# Designing a nanobody against BbKI

The target is BbKI, a Kunitz-type serine protease inhibitor from Bauhinia bauhinioides: SVVVDTNGQPVSNGADAYYLVPVSHGHAGLALAKIGNEAEPRAVVLDPHHRPGLPVRFESPLRINIIKESYFLNIKFGPSSSDSGVWDVIQQDPIGLAVKVTDTKSLLGPFKVEKEGEGYKIVYYPERGQTGLDIGLVHRNDKYYLAVKDGEPCVFKIRKATDE

The starting binder is a 126-residue nanobody: QVQLVESGGGLVQPGGSLRLSCVASGFTYSSSTFSIMGWFRQAPGKEREGLSRILLSDGSSTSYSDSVKGRFTISRDNAKNTVYLQMNSLKPEDTAVYYCARRDFPSGSSGGYTYWGQGTQVTVSS

This is the structural model for those sequences.
Amino acid sequence: SVVVDTNGQPVSNGADAYYLVPVSHGHAGLALAKIGNEAEPRAVVLDPHHRPGLPVRFESPLRINIIKESYFLNIKFGPSSSDSGVWDVIQQDPIGLAVKVTDTKSLLGPFKVEKEGEGYKIVYYPERGQTGLDIGLVHRNDKYYLAVKDGEPCVFKIRKATDE
Amino acid sequence: QVQLVESGGGLVQPGGSLRLSCVASGFTYSSSTFSIMGWFRQAPGKEREGLSRILLSDGSSTSYSDSVKGRFTISRDNAKNTVYLQMNSLKPEDTAVYYCARRDFPSGSSGGYTYWGQGTQVTVSS
Repeated sequence: SVVVDTNGQPVSNGADAYYLVPVSHGHAGLALAKIGNEAEPRAVVLDPHHRPGLPVRFESPLRINIIKESYFLNIKFGPSSSDSGVWDVIQQDPIGLAVKVTDTKSLLGPFKVEKEGEGYKIVYYPERGQTGLDIGLVHRNDKYYLAVKDGEPCVFKIRKATDE
Repeated sequence: QVQLVESGGGLVQPGGSLRLSCVASGFTYSSSTFSIMGWFRQAPGKEREGLSRILLSDGSSTSYSDSVKGRFTISRDNAKNTVYLQMNSLKPEDTAVYYCARRDFPSGSSGGYTYWGQGTQVTVSS
């Protein structure tokens, strides 16, 4: 199925940026945080004091202008010309398989966006041909980290960022 | 080097049950390594089909394909480095070679190695 924004319009393949608005966590938006003594904030979190949050782009290598639920995607912060904010899943104690930004992008990307309830969940595929793992929230030290939390996905509405 | 060996296959009548085991060697469970194990099958002339997987680190997260949901149960015993597939209410269409697979994520890693067993034959026939 085609992935749609809050206005019912198809989500673009790379051209536009989108806020991920959680359906259950109030006004929280996406932000970056440090884990431990990291030099830079690389962990993706929901932050109730960062609204509407950092917008993301969804990118597929397919020559199609829209995103479908069946597409493997890179998800990233920042402009389409940059690969410095690309999401990946990295094993990070004590969180587990945490969503973090990296400086490298794989061609297909390891994520899908799948319909869930009144919005969409993000699903991580560690390898093609295997079942996916839901991205949810791990609450630790007063932060909500995006991480593998299978069976307990965080559900988002996808809102087009007007400045993009 | 991680090695996986499946066992417990064989011939069974429709409606019967089998319990498959996948024993891993060359490592032990560690809290610093996140690991996923899954079961797959392949029948002659068909593509390999993912059936179920389990997260080894906490054991609570399992998933099943629609073709086996309600009939098959994945479980683990980390002390024995073993993952099981309990297969109930078997049908002739479950006839296939069954494989286990394991994916490891060492600390700080976004991915590691995927390891496959050699497979065990399950035949459901009267």

The site includes the target's strand residues Gln91, Leu97, Tyr124 and Leu133, with loops bearing Asp93, Pro126 through Gly132, and Asp150. Numbering runs sequentially along each chain, not by an antibody scheme. All structures and binding outcomes here are computed, not measured.

## CDR3 and its neighbouring loops

The binder's Ile36, in CDR1, grazes the target's Pro126 and Leu133. Its CDR3 Arg103 rests on Pro126, hydrogen-bonds to that backbone and forms a salt bridge with target Glu127. Would you rate I36K/R103F positive, negative or null for affinity?

Result: Strongly negative, by prediction. No reliable pose emerges. Either a charge beside nonpolar residues or the loss of arginine's polar contacts could be responsible.

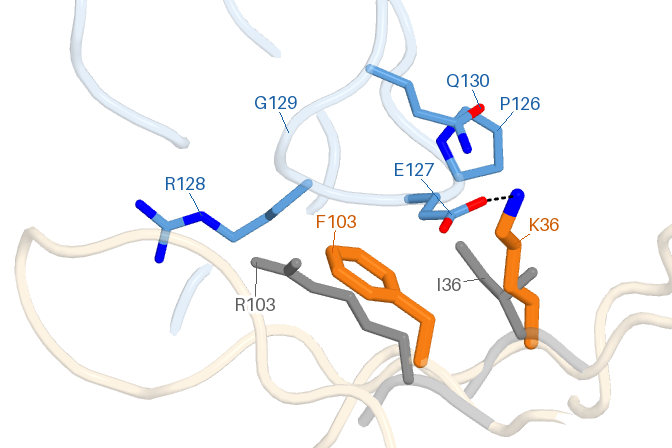
I36K/R103F near target Pro126 through Gln130, with old side chains gray, new ones orange and target residues blue. Only one of the repeated predictions is pictured each time, with dashes for its possible hydrogen bonds; some don't hold up in repeat predictions, and the text doesn't count them.

In CDR3, Gly108 pairs backbone to backbone with target Gln91, and Thr114 hydrogen-bonds to target Glu127. Is G108F/T114N expected to increase affinity?

Result: No; a large decrease is expected, and the binder cannot be placed with confidence. A ring replacing glycine may obstruct the backbone pairing, though this mutant cannot separate the edits.

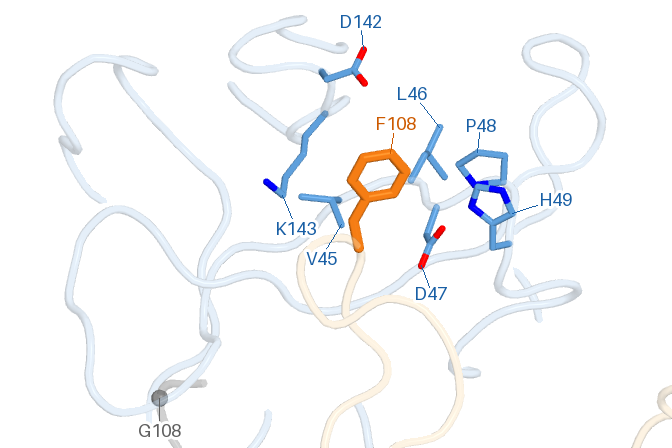
G108F, with the previous binder overlaid on the new pose, near target Val45 through His49, Asp142 and Lys143.

Asp58, in CDR2, has no lasting target contact. How would you describe the impact of D58G?

Result: Negligible, by prediction, so Asp58 stays. Gly58 brushes target Asp150, which loses its salt bridge to binder Arg53 and its hydrogen bond to binder Ser61. Those bonds may be dispensable, or offset by new packing from binder Phe34 and Ser61.

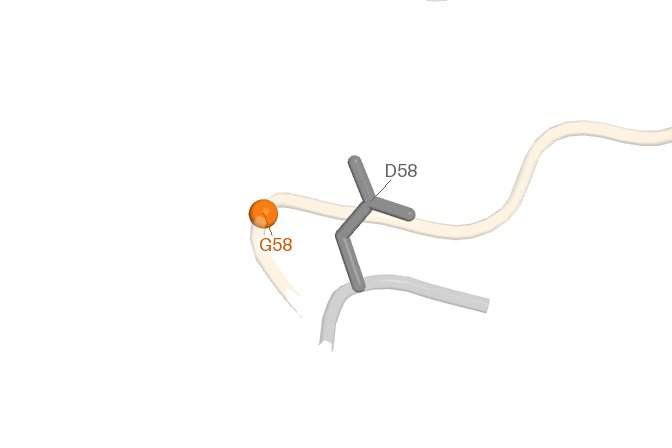
D58G, with no target residue close enough to draw.

The binder's Phe34 and Phe105 both lie against target Leu97, while its Phe105 and Gly108 contact Gln91. Does F34Y/F105L/G108S undermine the current lead, still the starting design?

Result: Yes, predicted binding falls sharply. Without a dependable pose, no single edit can be blamed.

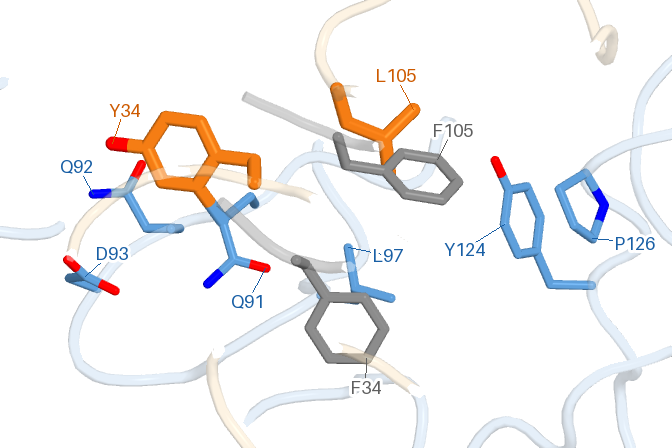
F34Y and F105L near target Gln91, Leu97 and Tyr124.

The binder's Ser61 hydrogen-bonds to target Asp150, its Ser107 skims target Gln91, and its Ser109 pairs with Gln91's backbone. Where does S61G/S107K/S109T stand relative to the current lead?

Result: Behind it in predicted binding. The pose is uncertain, so contacts offer no explanation.

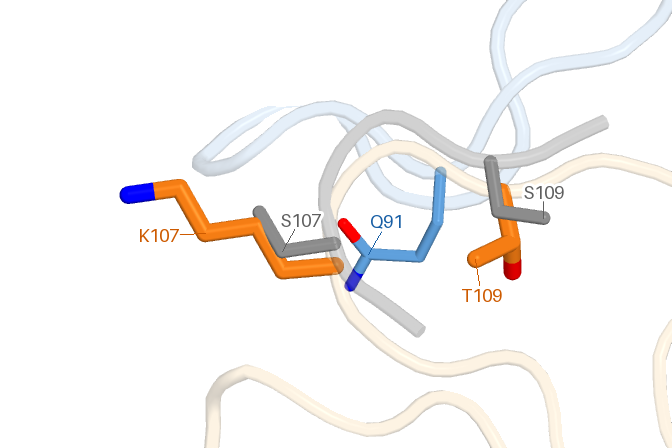
S107K and S109T beside target Gln91.

Now take binder Ser107 alone, with its light touch on target Gln91. Is S107R positive, negative or null?

Result: Null, as computed, and the edit is not kept. Arg107 forms a salt bridge with target Asp93, while binder Phe105 loses its packing against Gln91. Gain and loss may cancel.

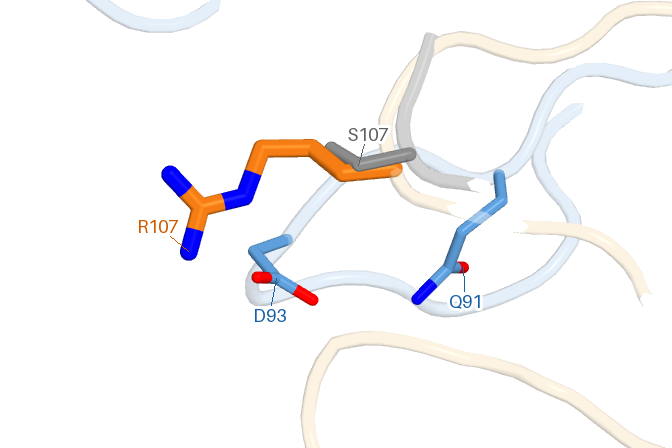
S107R beside target Gln91 and Asp93.

## CDR1 and the periphery

Ser30, in CDR1, makes no persistent contact with the target. Should we expect S30D to raise affinity?

Result: Yes, an increase is expected, and this mutant becomes the current lead. Asp30 makes no persistent contact either, and binder Phe105 loses its packing against target Gln91, so the contacts do not explain the gain.

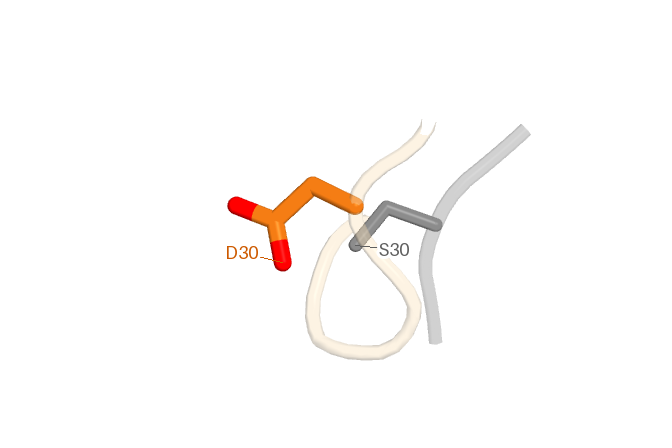
S30D, with no target residue within drawing range.

The binder's Phe34 leans on target Leu97, while its Asp30 and CDR3 Tyr113 have no regular target partner. What impact would you expect from D30S/F34Y/Y113E, which restores Ser30?

Result: A large predicted gain, and all three edits pass into the current lead. Tyr34 spreads across target Gln91, Gly96 and Leu97, while Ser30 and Glu113 make no steady contact. Binder Ile36 now rests on Pro126, and Phe105 returns to Gln91. Broader packing may help, but so might Glu113's charge; the credit belongs to the combination.

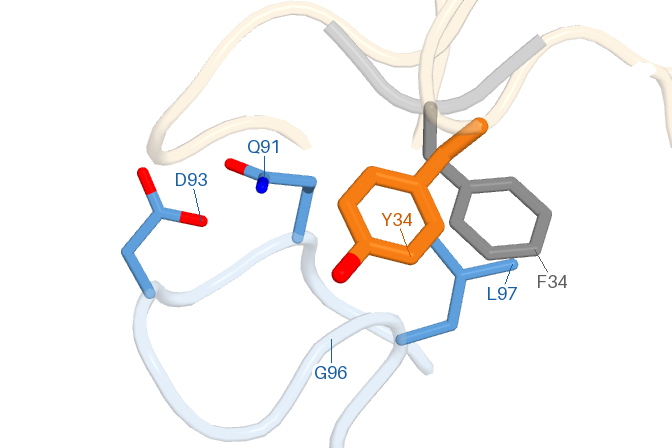
F34Y among target Gln91, Asp93, Gly96 and Leu97.

## Around the target's Gln91 and Leu97

In the current lead, Ser107 hydrogen-bonds to target Gln91 through both backbone and side chain, while Asp58 still lacks a steady partner. Does D58I/S107D undermine this arrangement?

Result: Yes, modelled binding weakens. Ile58 finds no partner. Asp107 keeps the backbone bond to Gln91 and reaches the backbone of target Asp93, but sits near that residue's negative charge. Repulsion and the lost side-chain bond to Gln91 are plausible costs, though D58I may contribute.

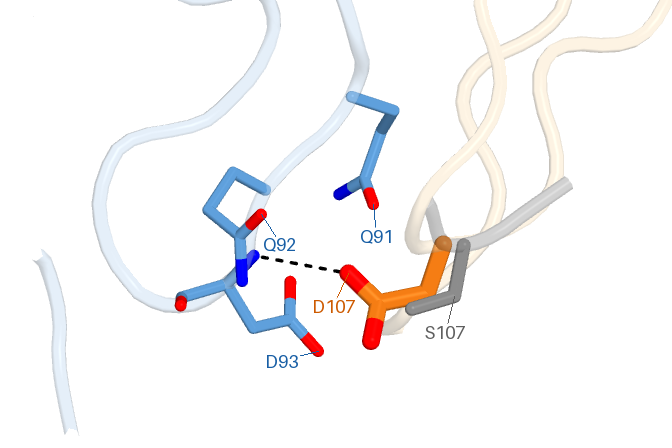
S107D beside target Gln91, Gln92 and Asp93.

The binder's Arg103 bonds to the backbone of target Pro126, and its Phe105 nestles against target Gln91, Leu97 and Tyr124. Where would you place R103Y/F105V relative to the current lead?

Result: Far behind, by prediction. Tyr103 touches Pro126 without the hydrogen bond. Val105 contacts target Val89, Ile90, Gln91 and Leu97 but misses Tyr124, and backbone pairing with Gln91 shifts from binder Gly108 to Pro106. CDR3 seems to settle into a poorer fit, through either edit or both.

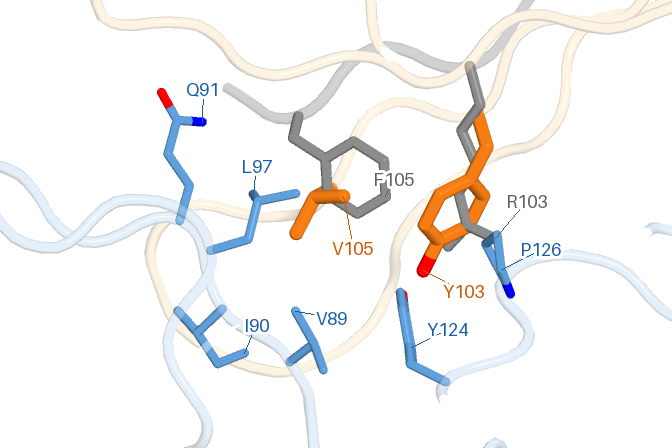
R103Y/F105V among target Val89, Gln91, Leu97, Tyr124 and Pro126.

Binder Tyr34 covers target Gln91, Gly96 and Leu97. How do you rate Y34L: positive, negative or null?

Result: Null in the prediction, so Tyr34 stays. Leu34 touches only Leu97, and binder Leu55 gains packing against target Leu133. Tyrosine's wider reach appears unnecessary, which cautions against crediting it alone for the earlier gain.

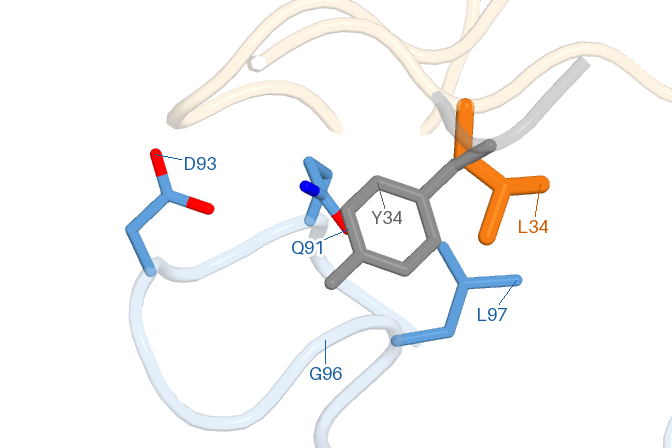
Y34L among target Gln91, Asp93, Gly96 and Leu97.

Return to binder Ser107 and its hydrogen bonds to target Gln91. Is S107L expected to increase affinity?

Result: No; a decrease is expected. Leu107 lies against Gln91 and Asp93 without hydrogen-bonding. A greasy side chain probably suits this polar patch poorly, whereas arginine, tolerated earlier, offers a salt bridge.

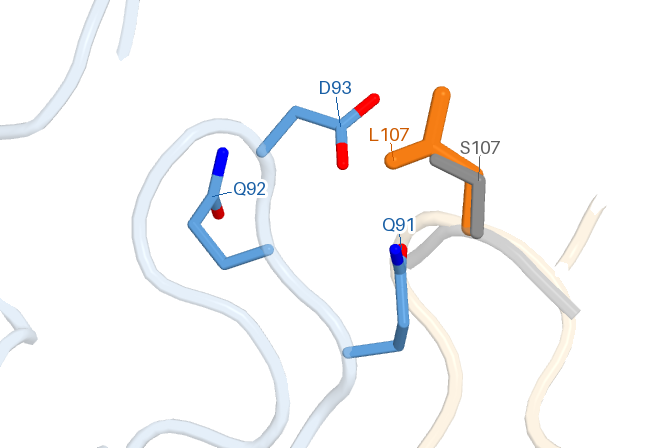
S107L beside target Gln91, Gln92 and Asp93.

## CDR2 and the CDR3 backbone

Arg53, in CDR2, lies along target Gln130 and Leu133, bonds to Gly132's backbone and forms a salt bridge with Asp150. Binder Gly108 pairs with target Gln91. How would you describe the impact of R53S/G108N?

Result: Slightly positive, as modelled, and both edits join the current lead. Ser53 hydrogen-bonds to target Gln130 and Thr131 and still touches Leu133. Asn108 keeps the pairing with Gln91 and bonds further to it. Binder Ile36 gains packing against Leu97, Tyr124 and Leu133, perhaps because the smaller serine allows a closer approach, although neither edit is tested alone.

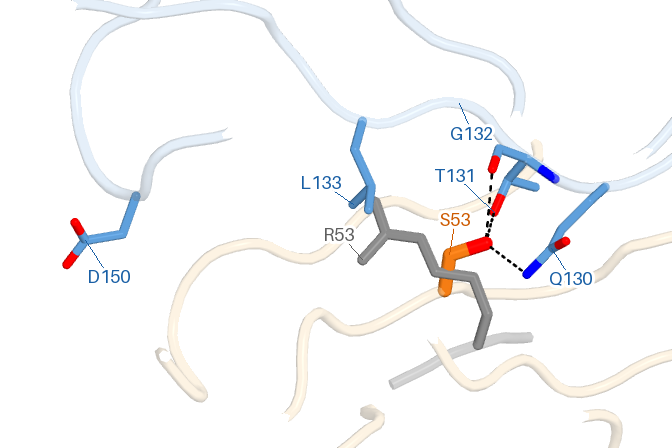
R53S near target Gln130 through Leu133 and Asp150.

Binder Ser61 now touches target Asp150 and bonds to its backbone. Does S61E undermine the current lead?

Result: Yes, predicted binding drops steeply, and no trustworthy pose remains. A longer, negative side chain probably crowds and repels Asp150.

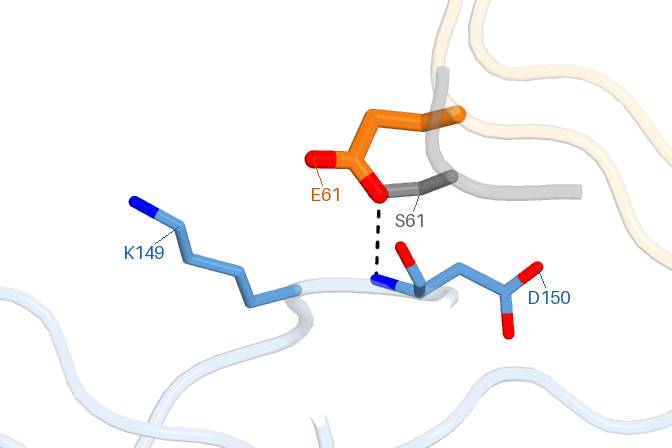
S61E near target Lys149 and Asp150.

Binder Asn108 holds target Gln91 through backbone hydrogen bonds. Where does N108F stand against the current lead?

Result: Far behind in computed binding, with no convincing pose. Here phenylalanine is the only change, and since glycine and asparagine both fit, its bulky ring likely disrupts the pairing.

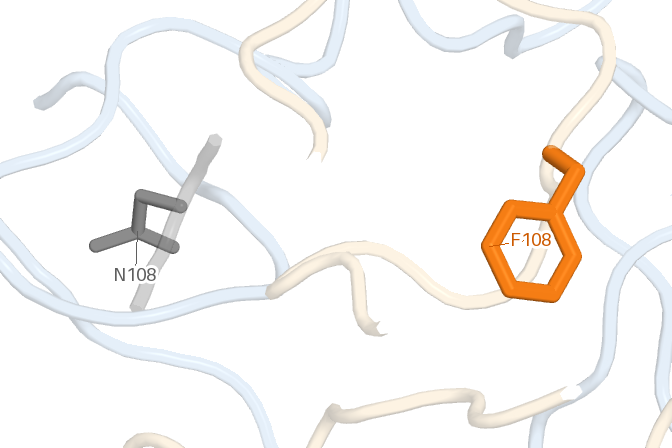
N108F, with the previous binder overlaid on the new pose and no target residue close enough to draw.

## The whole interface

The best design carries F34Y/R53S/G108N/Y113E and is predicted to bind far better than the start, with a confidently modelled interface: QVQLVESGGGLVQPGGSLRLSCVASGFTYSSSTYSIMGWFRQAPGKEREGLSSILLSDGSSTSYSDSVKGRFTISRDNAKNTVYLQMNSLKPEDTAVYYCARRDFPSNSSGGETYWGQGTQVTVSS

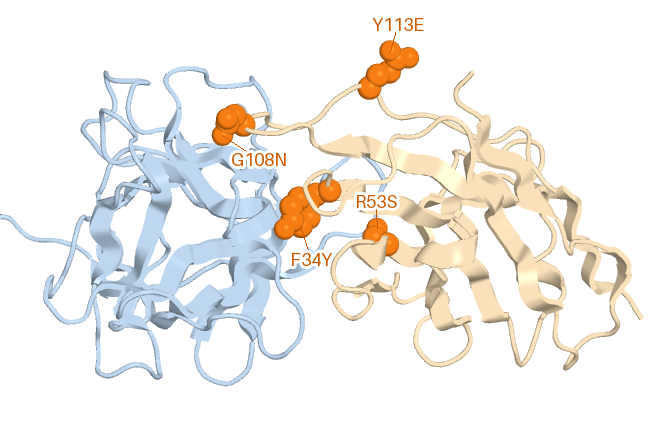
The final complex, with the target pale blue, the binder pale orange and side chains that differ from the start as orange spheres.

What does BbKI want from a binder? The predictions favor a CDR3 whose backbone at 108 and 109 pairs with target Gln91, with glycine or asparagine at 108 and a hydrogen-bond donor such as serine at 107. They favor nonpolar packing around target Leu97 from binder Ile36, Phe105 and a tyrosine or leucine at 34. Along the target's Pro126 to Gly132 loop, the favored design offers hydrogen bonds from Arg103, Thr114 and a small polar Ser53, though these positions, like 36 and 105, are only tested in combinations.

The predictions disfavor phenylalanine at binder position 108, leucine and probably aspartate at 107, and glutamate at 61, where a small, neutral serine suits target Asp150. Mutants that replace Arg103 or Phe105 all fare poorly, so both are safest kept.